Side-chain replacements in a minibinder against a sensor histidine kinase

The target is a sensor histidine kinase from an unclassified Streptomyces.

Target sequence, possibly a single domain: MHDFVAHDISGIVVQAQAARFVAATDPAHAVLALERIEKAGLSALAAMDRTVRMLHGPEAAATEPLPDVSQLHLLVENFTVAGATEAHLDLPHPVTERLSREAGSVAYRIVVEGLTNIRRHAPDASRATVAFTPTATTVEIRITNDRGAGPSARRAPRSGGLGLPALTEHAQALGGTLAAGPHGDGGWQLTAVLPAAPPKEKSP

Starting binder sequence: GEARELIAEAIELLERFLRLVRGAIRALRRFEKADDEEDREKFEEEIVKLFEEIYEVLKEIQKALEELEKAMRRQ

In silico complex, binder last:
């Protein structure tokens, strides 16, 4: 009995109907409803990814794809649409070939957490970037945003959001690093370095 | 097999759905900021069309998930 996505879709339908009903008379409220729908859709995609892993039983040797590049691109584009911040993704093709499955999962979570921190703590930032830079043995992930409108006191992060300590430990367990701090004129930056598989070399 | 193909279809439909939702958010923001009644009507028509497309893709997603559930039970 799996209830992984069907339940989410029924809720999405109801919220979409509500958003349409108020779209002309209260467009700001309709936007908020669509943002909730976006989160539910992302959760549904995550559930499908878990289902793919469940189907990797005896047939796993035939398919071991890294996370789909379009999922990261969609994630970053959705961030741009859902708020005031324009986000840009720089994800070179070699990254998808170079990350182990575990490192790819951690990289995905780092991007989610970085964007979530921008949404919560710098919602009025004008621009954000998510950049992946591969080297011979690593991939560097940088998530930056420009100046944000801080909330009233005590909600702004100083070293990161609630998920950063756990992700830092996870990155370190893989042999990588994760750090966050101020960037530019009032902005913020998260930098992660994860090990990457060496380029495939011709050998028997 | 059949389950892997249905999962791939569901993922593609969900990605299409998210693009449509994103478009609707942008259209609503333009509608909210529009000062000209002609522009507001134009954006309103776009918003209605996007919601119709959202409903259609959601129906496709529901069907794909139903077929996936059946395929997984046969295993």
């Amino acid at each position: 009995m799996h209830d992984f996505v069907a339940h989410d879709i029924s809720g999405i339908v109801v919220q979409a109907q509500a958003a349409r009903f108020v779209a002309a008379t209260d467009p700001a409220h309709a936007v908020l409803a669509l943002e909730r729908i976006e989160k539910a859709g992302l959760s549904a995609l995550a559930a499908m990814d878990r289902t793919v892993r469940m189907l990797h039983g005896p047939e796993a040797a035939a398919t071991e794809p890294l996370p789909d590049v379009s999922q990261l691109h969609l994630l970053v584009e959705n961030f741009t649409v859902a708020g005031a911040t324009e986000a840009h993704l720089d994800l070179p093709h070699p990254v998808t070939e170079r990350l182990s499955r575990e490192a790819g999962s951690v990289a995905y979570r780092i991007v989610v957490e970085g964007l979530t921190n921008i949404r919560r703590h710098a919602p009025d930032a004008s621009r954000a970037t998510v950049a992946f830079t591969p080297t011979a043995t690593t991939v560097e992930i940088r998530i930056t945003n420009d100046r944000g409108a801080g909330p009233s006191a005590r909600r702004a992060p100083r070293s990161g959001g609630l998920g950063l300590p756990a992700l830092t430990e996870h990155a370190q367990a893989l042999g990588g690093t994760l750090a966050a701090g101020p960037h530019g004129d009032g902005g913020w930056q998260l930098t992660a370095v994860l090990p990457a598989a060496p380029p495939k070399e011709k050998s028997p | 097999g059949e389950a892997r193909e249905l999962i791939a279809e569901a993922i593609e439909l969900l990605e299409r759905f998210l693009r449509l939702v994103r478009g609707a958010i942008r259209a609503l923001r333009r509608f909210e900021k529009a000062d000209d009644e002609e522009d507001r009507e134009k954006f309103e028509e776009e918003i209605v069309k996007l919601f119709e497309e959202i409903y259609e893709v959601l129906k496709e997603i529901q069907k794909a998930l139903e077929e996936l559930e059946k395929a997984m039970r046969r295993q």

All structures and binding outcomes here are computer predictions, not measurements.

1. What does E15R do in the binder's first helix? It is predicted to be neutral, so the starting design remains the parent sequence. Binder Glu15 rests against target Leu74, which arginine only grazes. Neither that contact nor the sign of the charge seems to matter much in this setting.

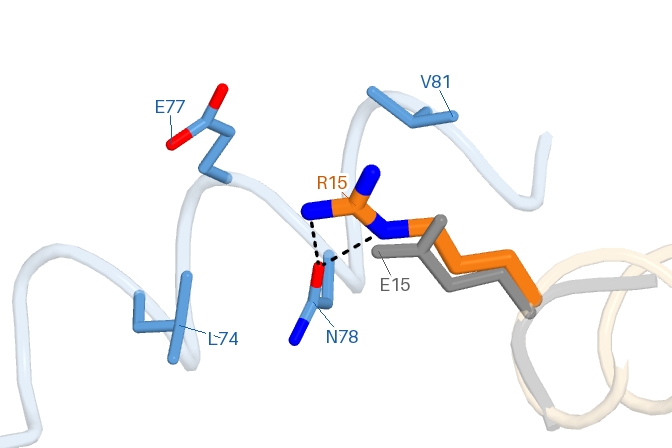
E15R near target Leu74, Glu77, Asn78 and Val81, with the old binder laid onto the new pose, the old side chain gray, the new one orange and target residues blue. Here and below, any dashes link polar atoms that lie close in one sampled model; a bond that most other predictions lack is treated as absent in the text.

2. How does the binder respond to L28T? Computed binding stays about level, and the replacement is not kept. Binder Leu28, in the first helix, covers target Ala23, Pro27, Ala30 and Val31, while the smaller threonine retains only Pro27 and Val31. Binder Met72 also leaves target His2. New contacts from binder Val21 to target Ile37 and binder Ala24 to target Leu34 may compensate.

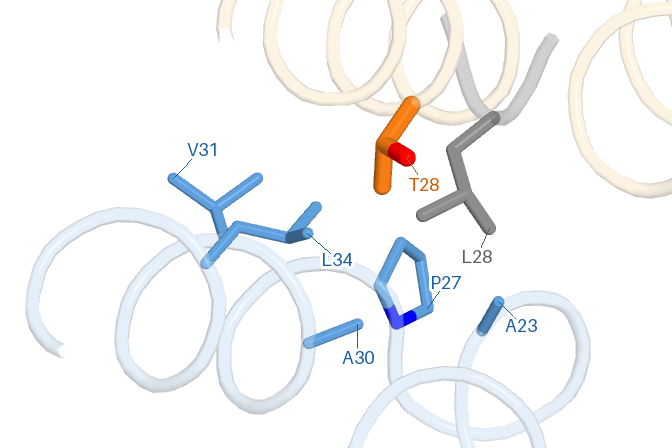
L28T beside target Ala23, Pro27, Ala30, Val31 and Leu34.

3. What follows from R29E+I61S, one replacement in each helix? Predicted affinity decreases sharply, and both are discarded. In the parent sequence, Arg29 touches target Val31 and forms a salt bridge with Glu35, while binder Ile61 meets target Ile9. The variant cannot be placed reliably, so its contacts are unknown. Charge repulsion and lost hydrophobic packing are both plausible causes.

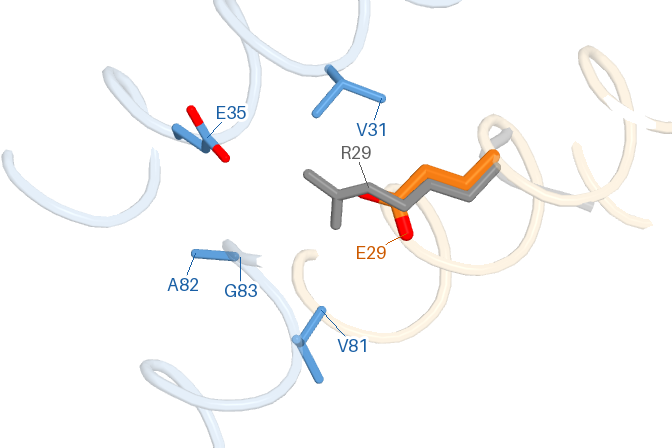
R29E near target Val31 and Glu35, with the variant laid onto the earlier design's pose.

4. Does shortening an acidic side chain with E32D matter? It is predicted to be tolerated, with no clear gain, and the parent sequence stands. Glutamate and aspartate at this first-helix position both lie against target Pro27, so charge and contact are preserved.

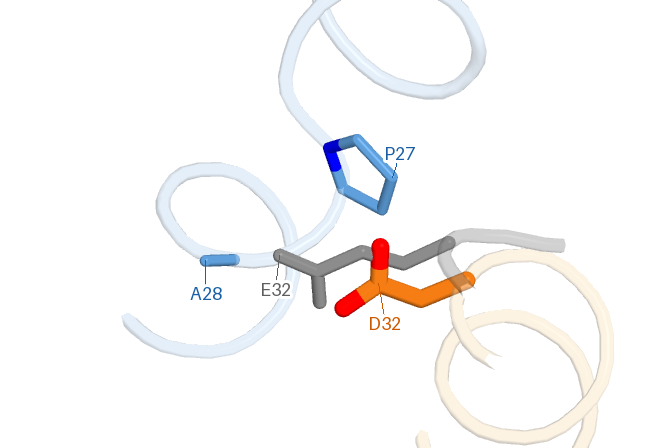
E32D beside target Pro27 and Ala28.

5. What happens with A10I in the first helix? The modelled interaction gets stronger, and this variant becomes the parent sequence. Binder Ala10 hardly reaches target Met48, whereas isoleucine settles against it. A larger hydrophobic side chain probably covers the methionine better, even though binder Leu65 gives up its own contact with that residue.

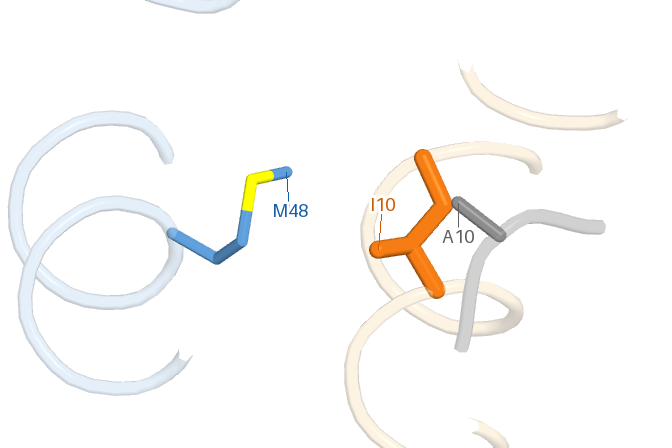
A10I next to target Met48.

6. How does L65V fare in the second helix? Computed binding goes down, so leucine stays. Binder Leu65 spans target Val5, Ala6 and Ile9, but valine reaches only Ala6, and binder Val21 also loses touch with target Glu38. Valine appears too short for this nonpolar patch, and it is generally less suited to a helix.

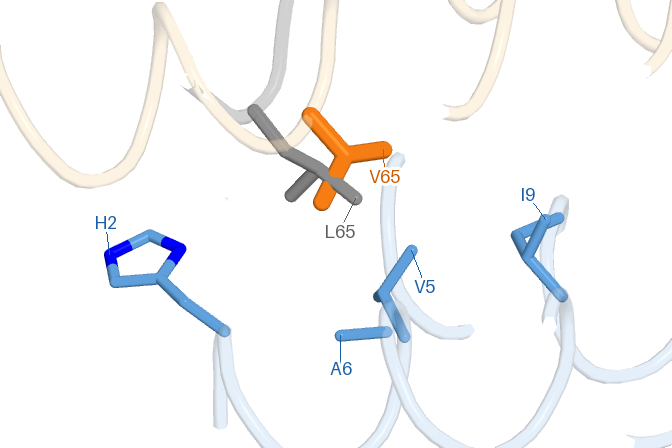
L65V with target His2, Val5, Ala6 and Ile9.

7. What is the effect of putting methionine in both helices with F17M+L68M? The pair is predicted to be deleterious and is dropped. Binder Phe17 sits against target Ile12 and Ile37, which Met17 merely brushes. Binder Met68 engages target His2 and Met48 more fully than leucine does, while binder Val21 parts from target Glu38. Losing the broad aromatic ring may outweigh the gain, but neither replacement is tested alone.

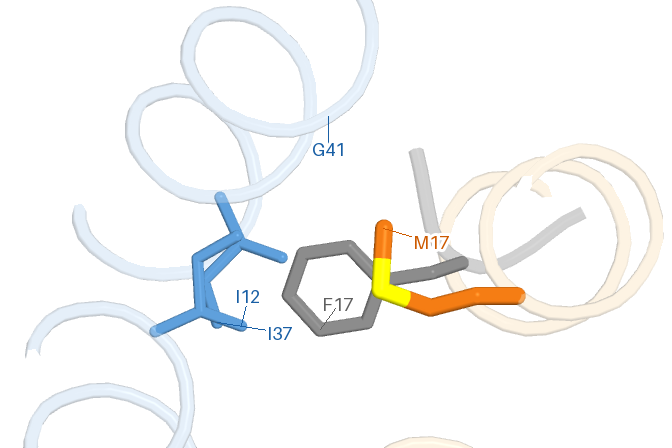
F17M among target Ile12, Ile37 and Gly41.

8. Where does E5D+I11G lead? The modelled interaction gets much weaker, and the parent sequence is retained. Both positions lie in the first helix, where binder Glu5 has no lasting target contact and Ile11 lies on target Leu45 and Met48. No dependable pose emerges for the variant. Glycine removes a hydrophobic side chain and tends to loosen helices, making it a plausible cause, though the two effects are not separated.

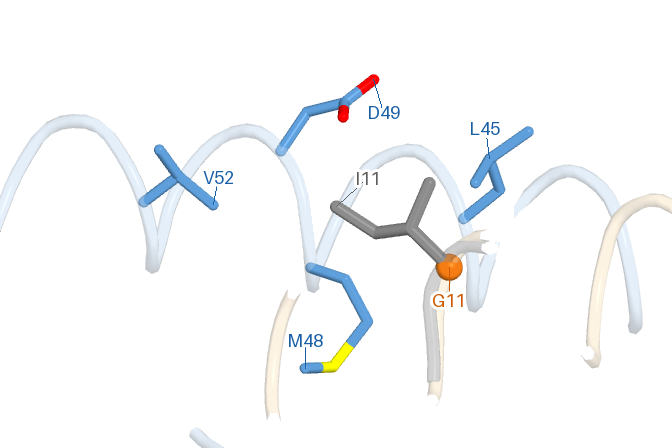
I11G near target Leu45, Met48, Asp49 and Val52, with the variant laid onto the earlier design's pose.

9. What does E15R do now that the binder carries Ile10? Predicted affinity increases, and Arg15 joins the parent sequence. Binder Glu15 here touches target Leu45, while arginine finds no stable partner, so no new contact explains the gain. Removing an acid from a nonpolar surface might help. The same replacement is neutral in round 1, suggesting that its effect depends on the surrounding design.

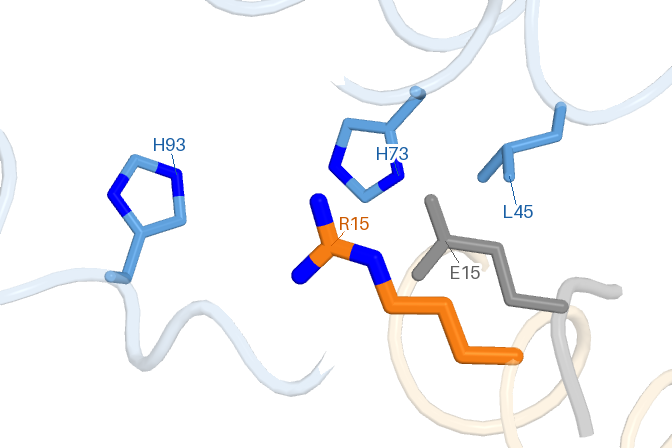
E15R with target Leu45, His73 and His93.

10. How does the first helix take L14F+R29K? The combination is predicted to be severely damaging and is not kept. Binder Phe14 retains leucine's contacts with target Ala44 and Leu45 and adds Ile9 and Gly41. However, binder Ile11 loses target Met48 and binder Leu18 loses target Gly41, as though the ring displaces its neighbours. Binder Lys29 still touches target Val31 but lacks arginine's salt bridge to Glu35. Either replacement could be responsible.

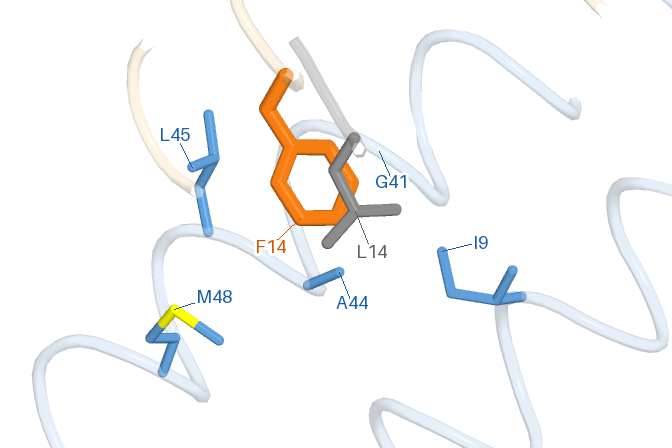
L14F among target Ile9, Gly41, Ala44, Leu45 and Met48.

11. What comes of E69M, late in the second helix? Computed binding goes down steeply, and glutamate stays. Binder Glu69 sits near the like-charged target Asp3. Methionine removes that apparent repulsion and rests on target His2, while binder Tyr55 gains a hydrogen bond to the backbone of target Ala16. These changes look favorable and do not explain the result.

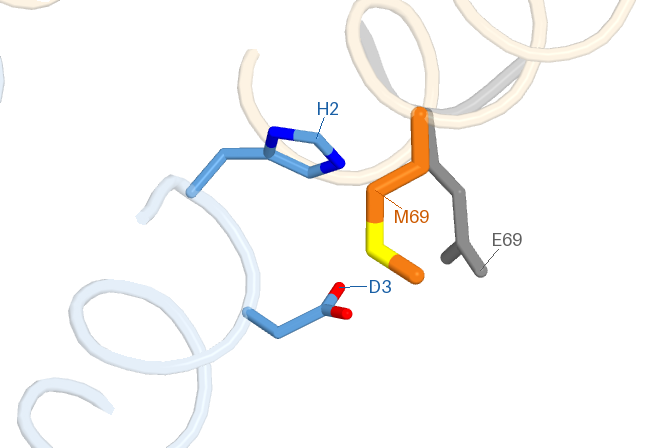
E69M beside target His2 and Asp3.

12. What about E53Q+Y55F in the second helix? The pair is predicted to be advantageous, and both enter the parent sequence. Binder position 53 has no persistent target contact either way. Binder Phe55 keeps tyrosine's contacts with target Ala16 and Gln17 and adds Arg20. Elsewhere, binder Arg4 gains a hydrogen bond to target His56, and binder Ile7 reaches target Leu55. The ring may seat better without its hydroxyl, but Gln53 could also contribute.

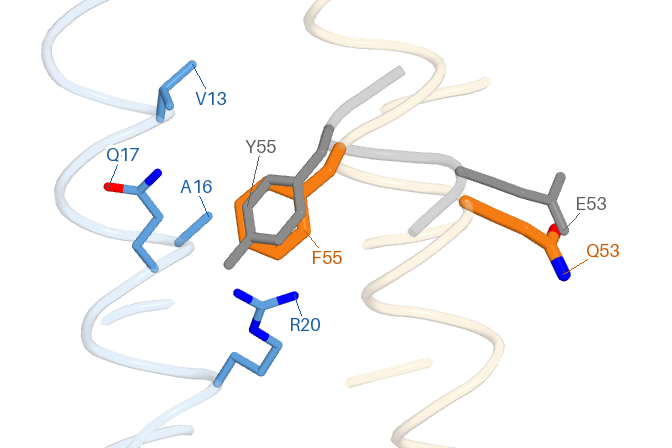
E53Q+Y55F with target Val13, Ala16, Gln17 and Arg20.

13. How does R22K+F51I affect the interface? Predicted affinity decreases greatly, so neither is adopted. Binder Arg22, in the first helix, forms a salt bridge with target Glu38 and a hydrogen bond to the backbone of loop residue Ala82. Lysine instead bonds to the backbone of target Val81 and Gly83, leaving Glu38. In the second helix, binder Phe51 covers target Ala19, Arg20 and Leu34, while isoleucine keeps only Arg20. Binder Arg4 also loses its bond to target His56. Any of these losses may count.

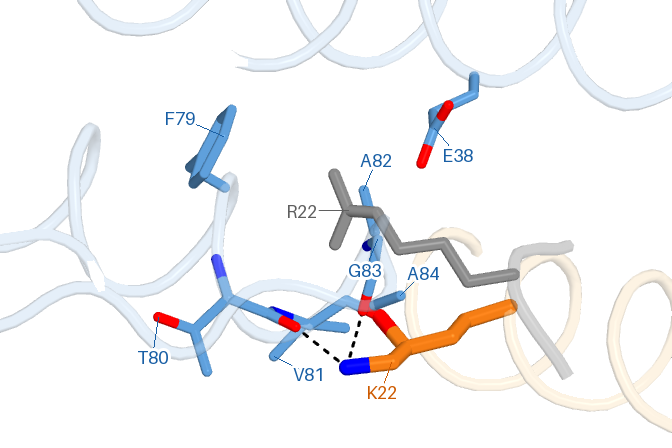
R22K with target Glu38 and the stretch from Phe79 to Ala84.

14. What does L14A do by itself? The modelled interaction gets far weaker, and leucine is retained. Binder Ala14 still touches target Leu45 but no longer Ala44, and binder Ile7 loses target Met48. Leucine's bulk probably fills space that alanine leaves open, helping to seat the first helix.

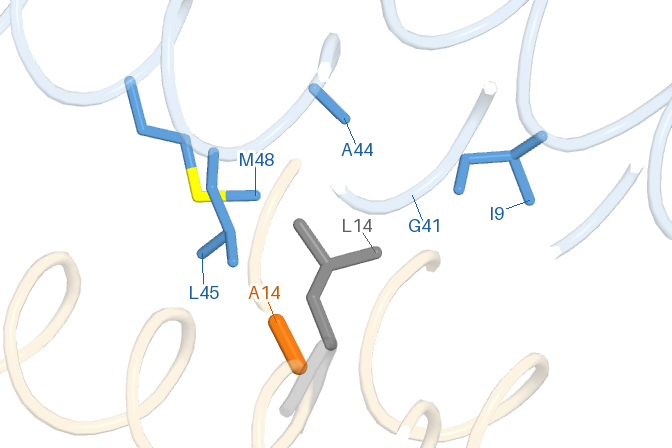
L14A among target Ile9, Gly41, Ala44, Leu45 and Met48.

15. How does R22H compare with the parent sequence? Computed binding goes down, so arginine remains. Binder His22 keeps contact with target Ala82 and Gly83 and hydrogen-bonds to target Arg119, where arginine faces a like charge. It gives up the salt bridge to target Glu38 and the backbone bond to Ala82. Lysine also lacks both in round 13, suggesting that arginine's reach and multiple hydrogen-bond donors suit this site.

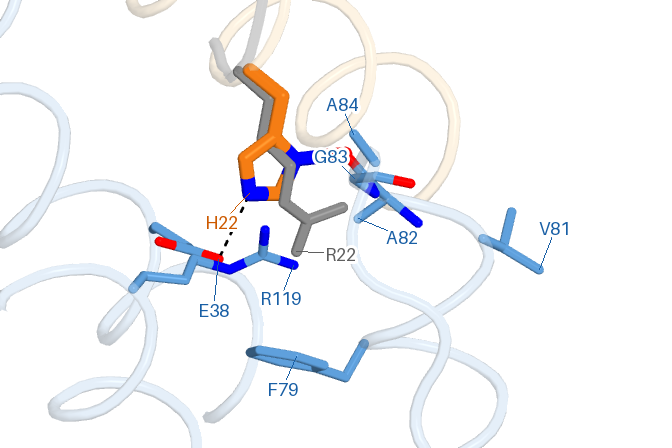
R22H near target Glu38, Ala82, Gly83 and Arg119.

16. What results from R26M+I54K, one in each helix? The pair is predicted to be strongly deleterious and is set aside. Binder Arg26 skims target Gly83 and Ala84, and methionine only Ala84. Binder Ile54 grazes target Ala16, and lysine grazes Leu34. Elsewhere, binder Arg29 loses target Val31, while binder Glu32 bonds to the backbone of target Ala28 and binder Leu65 reaches target Ile9. These shifts hardly explain so large a drop; lysine might disturb packing between the binder's own helices.

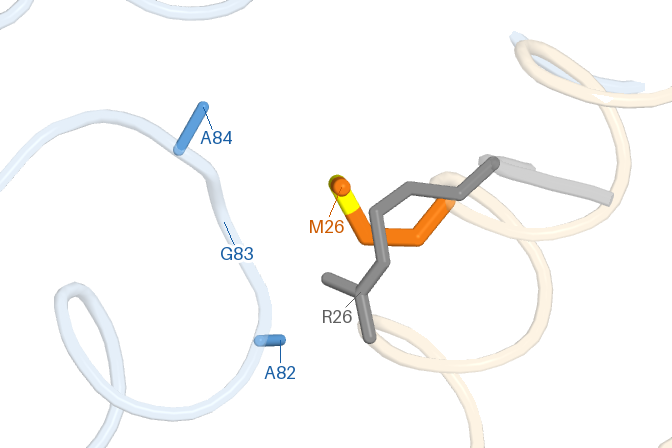
R26M beside target Ala82, Gly83 and Ala84.

17. Does adding a hydroxyl through F31Y make a difference? Predicted affinity is essentially unchanged, and phenylalanine stays. Both rings at this first-helix position lie on target Ala24 and Pro27. Tyrosine adds a hydrogen bond to the backbone of target Ala24, but binder Arg4 loses its bond to target His56, possibly cancelling any benefit.

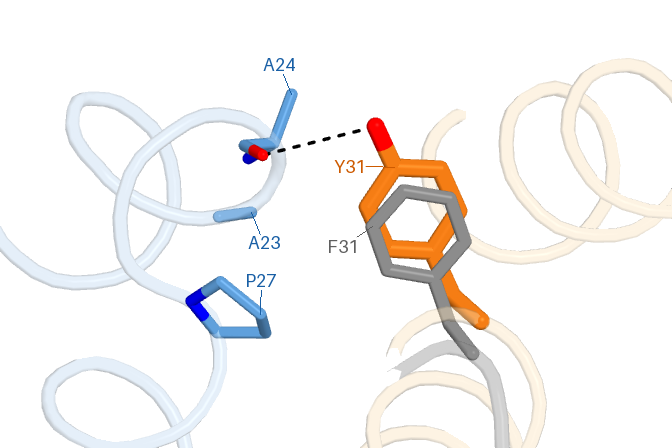
F31Y beside target Ala23, Ala24 and Pro27.

18. What happens when V21K adds a charge to the first helix? The modelled interaction gets weaker, and valine is kept. Binder Lys21 preserves the contact with target Leu34, adds Ile37 and forms a salt bridge with Glu38. Binder Ile25 gains target Val31, but binder Leu18 trades target Gly41 and Leu42 for Ala82. The salt bridge may not repay that disturbance and the cost of placing a charge among nonpolar residues.

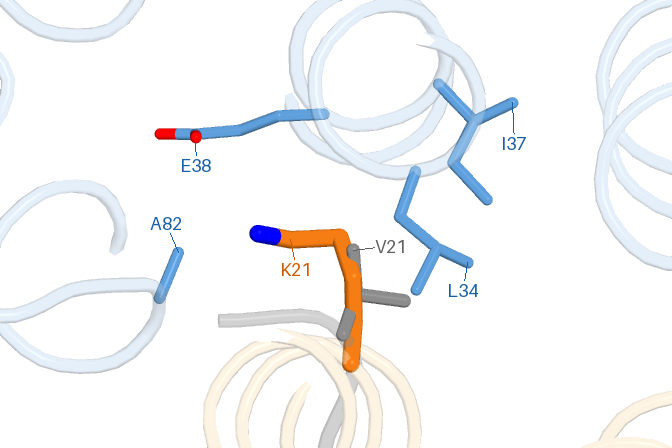
V21K with target Leu34, Ile37, Glu38 and Ala82.

The best design overall carries A10I+E15R+E53Q+Y55F. Its predicted binding is far stronger than that of the starting design, and its interface is modelled with confidence.

Final binder sequence: GEARELIAEIIELLRRFLRLVRGAIRALRRFEKADDEEDREKFEEEIVKLFEQIFEVLKEIQKALEELEKAMRRQ

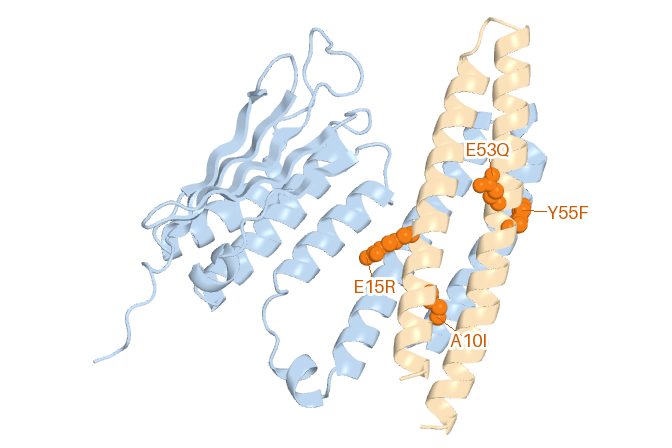
The whole final complex, with the target pale blue, the binder pale orange and side chains that differ from the start as orange spheres.

What does this target want from a binder? The predictions favor a broad hydrophobic face spread over two helices. On the first, binder Ile7, Ile10 and Ile11 gather around target Met48, and binder Leu14 covers target Ala44 and Leu45. Single replacements support isoleucine over alanine at position 10 and leucine over alanine at 14. Binder Phe17, Leu18, Val21 and Ile25 continue this strip toward target Leu34. On the second helix, the favored design places aromatic Phe51 and Phe55 around target Arg20, and aliphatic Leu58, Ile61 and Leu65 along the target stretch from Val5 to Val13.

Beside that face, the predictions favor arginines near target acids, with binder Arg22 pairing with target Glu38 and binder Arg29 with target Glu35, although position 29 is only tested in paired replacements. Binder Arg15 meets target Glu77 in the final model, a bridge absent when it is first adopted. Binder Glu69 is favored over methionine for reasons the contacts leave unclear, while positions 28, 31 and 32 tolerate the replacements tried.

The predictions argue against shrinking the hydrophobic side chains at binder positions 14 and 65, placing lysine at 21, or giving up arginine at 22. Paired replacements add less certain warnings against smaller side chains at 11, 17, 51 and 61, an aromatic ring at 14, and a charge at 54. An added hydrogen bond or salt bridge is not enough to raise predicted affinity when it comes at the expense of these existing interactions.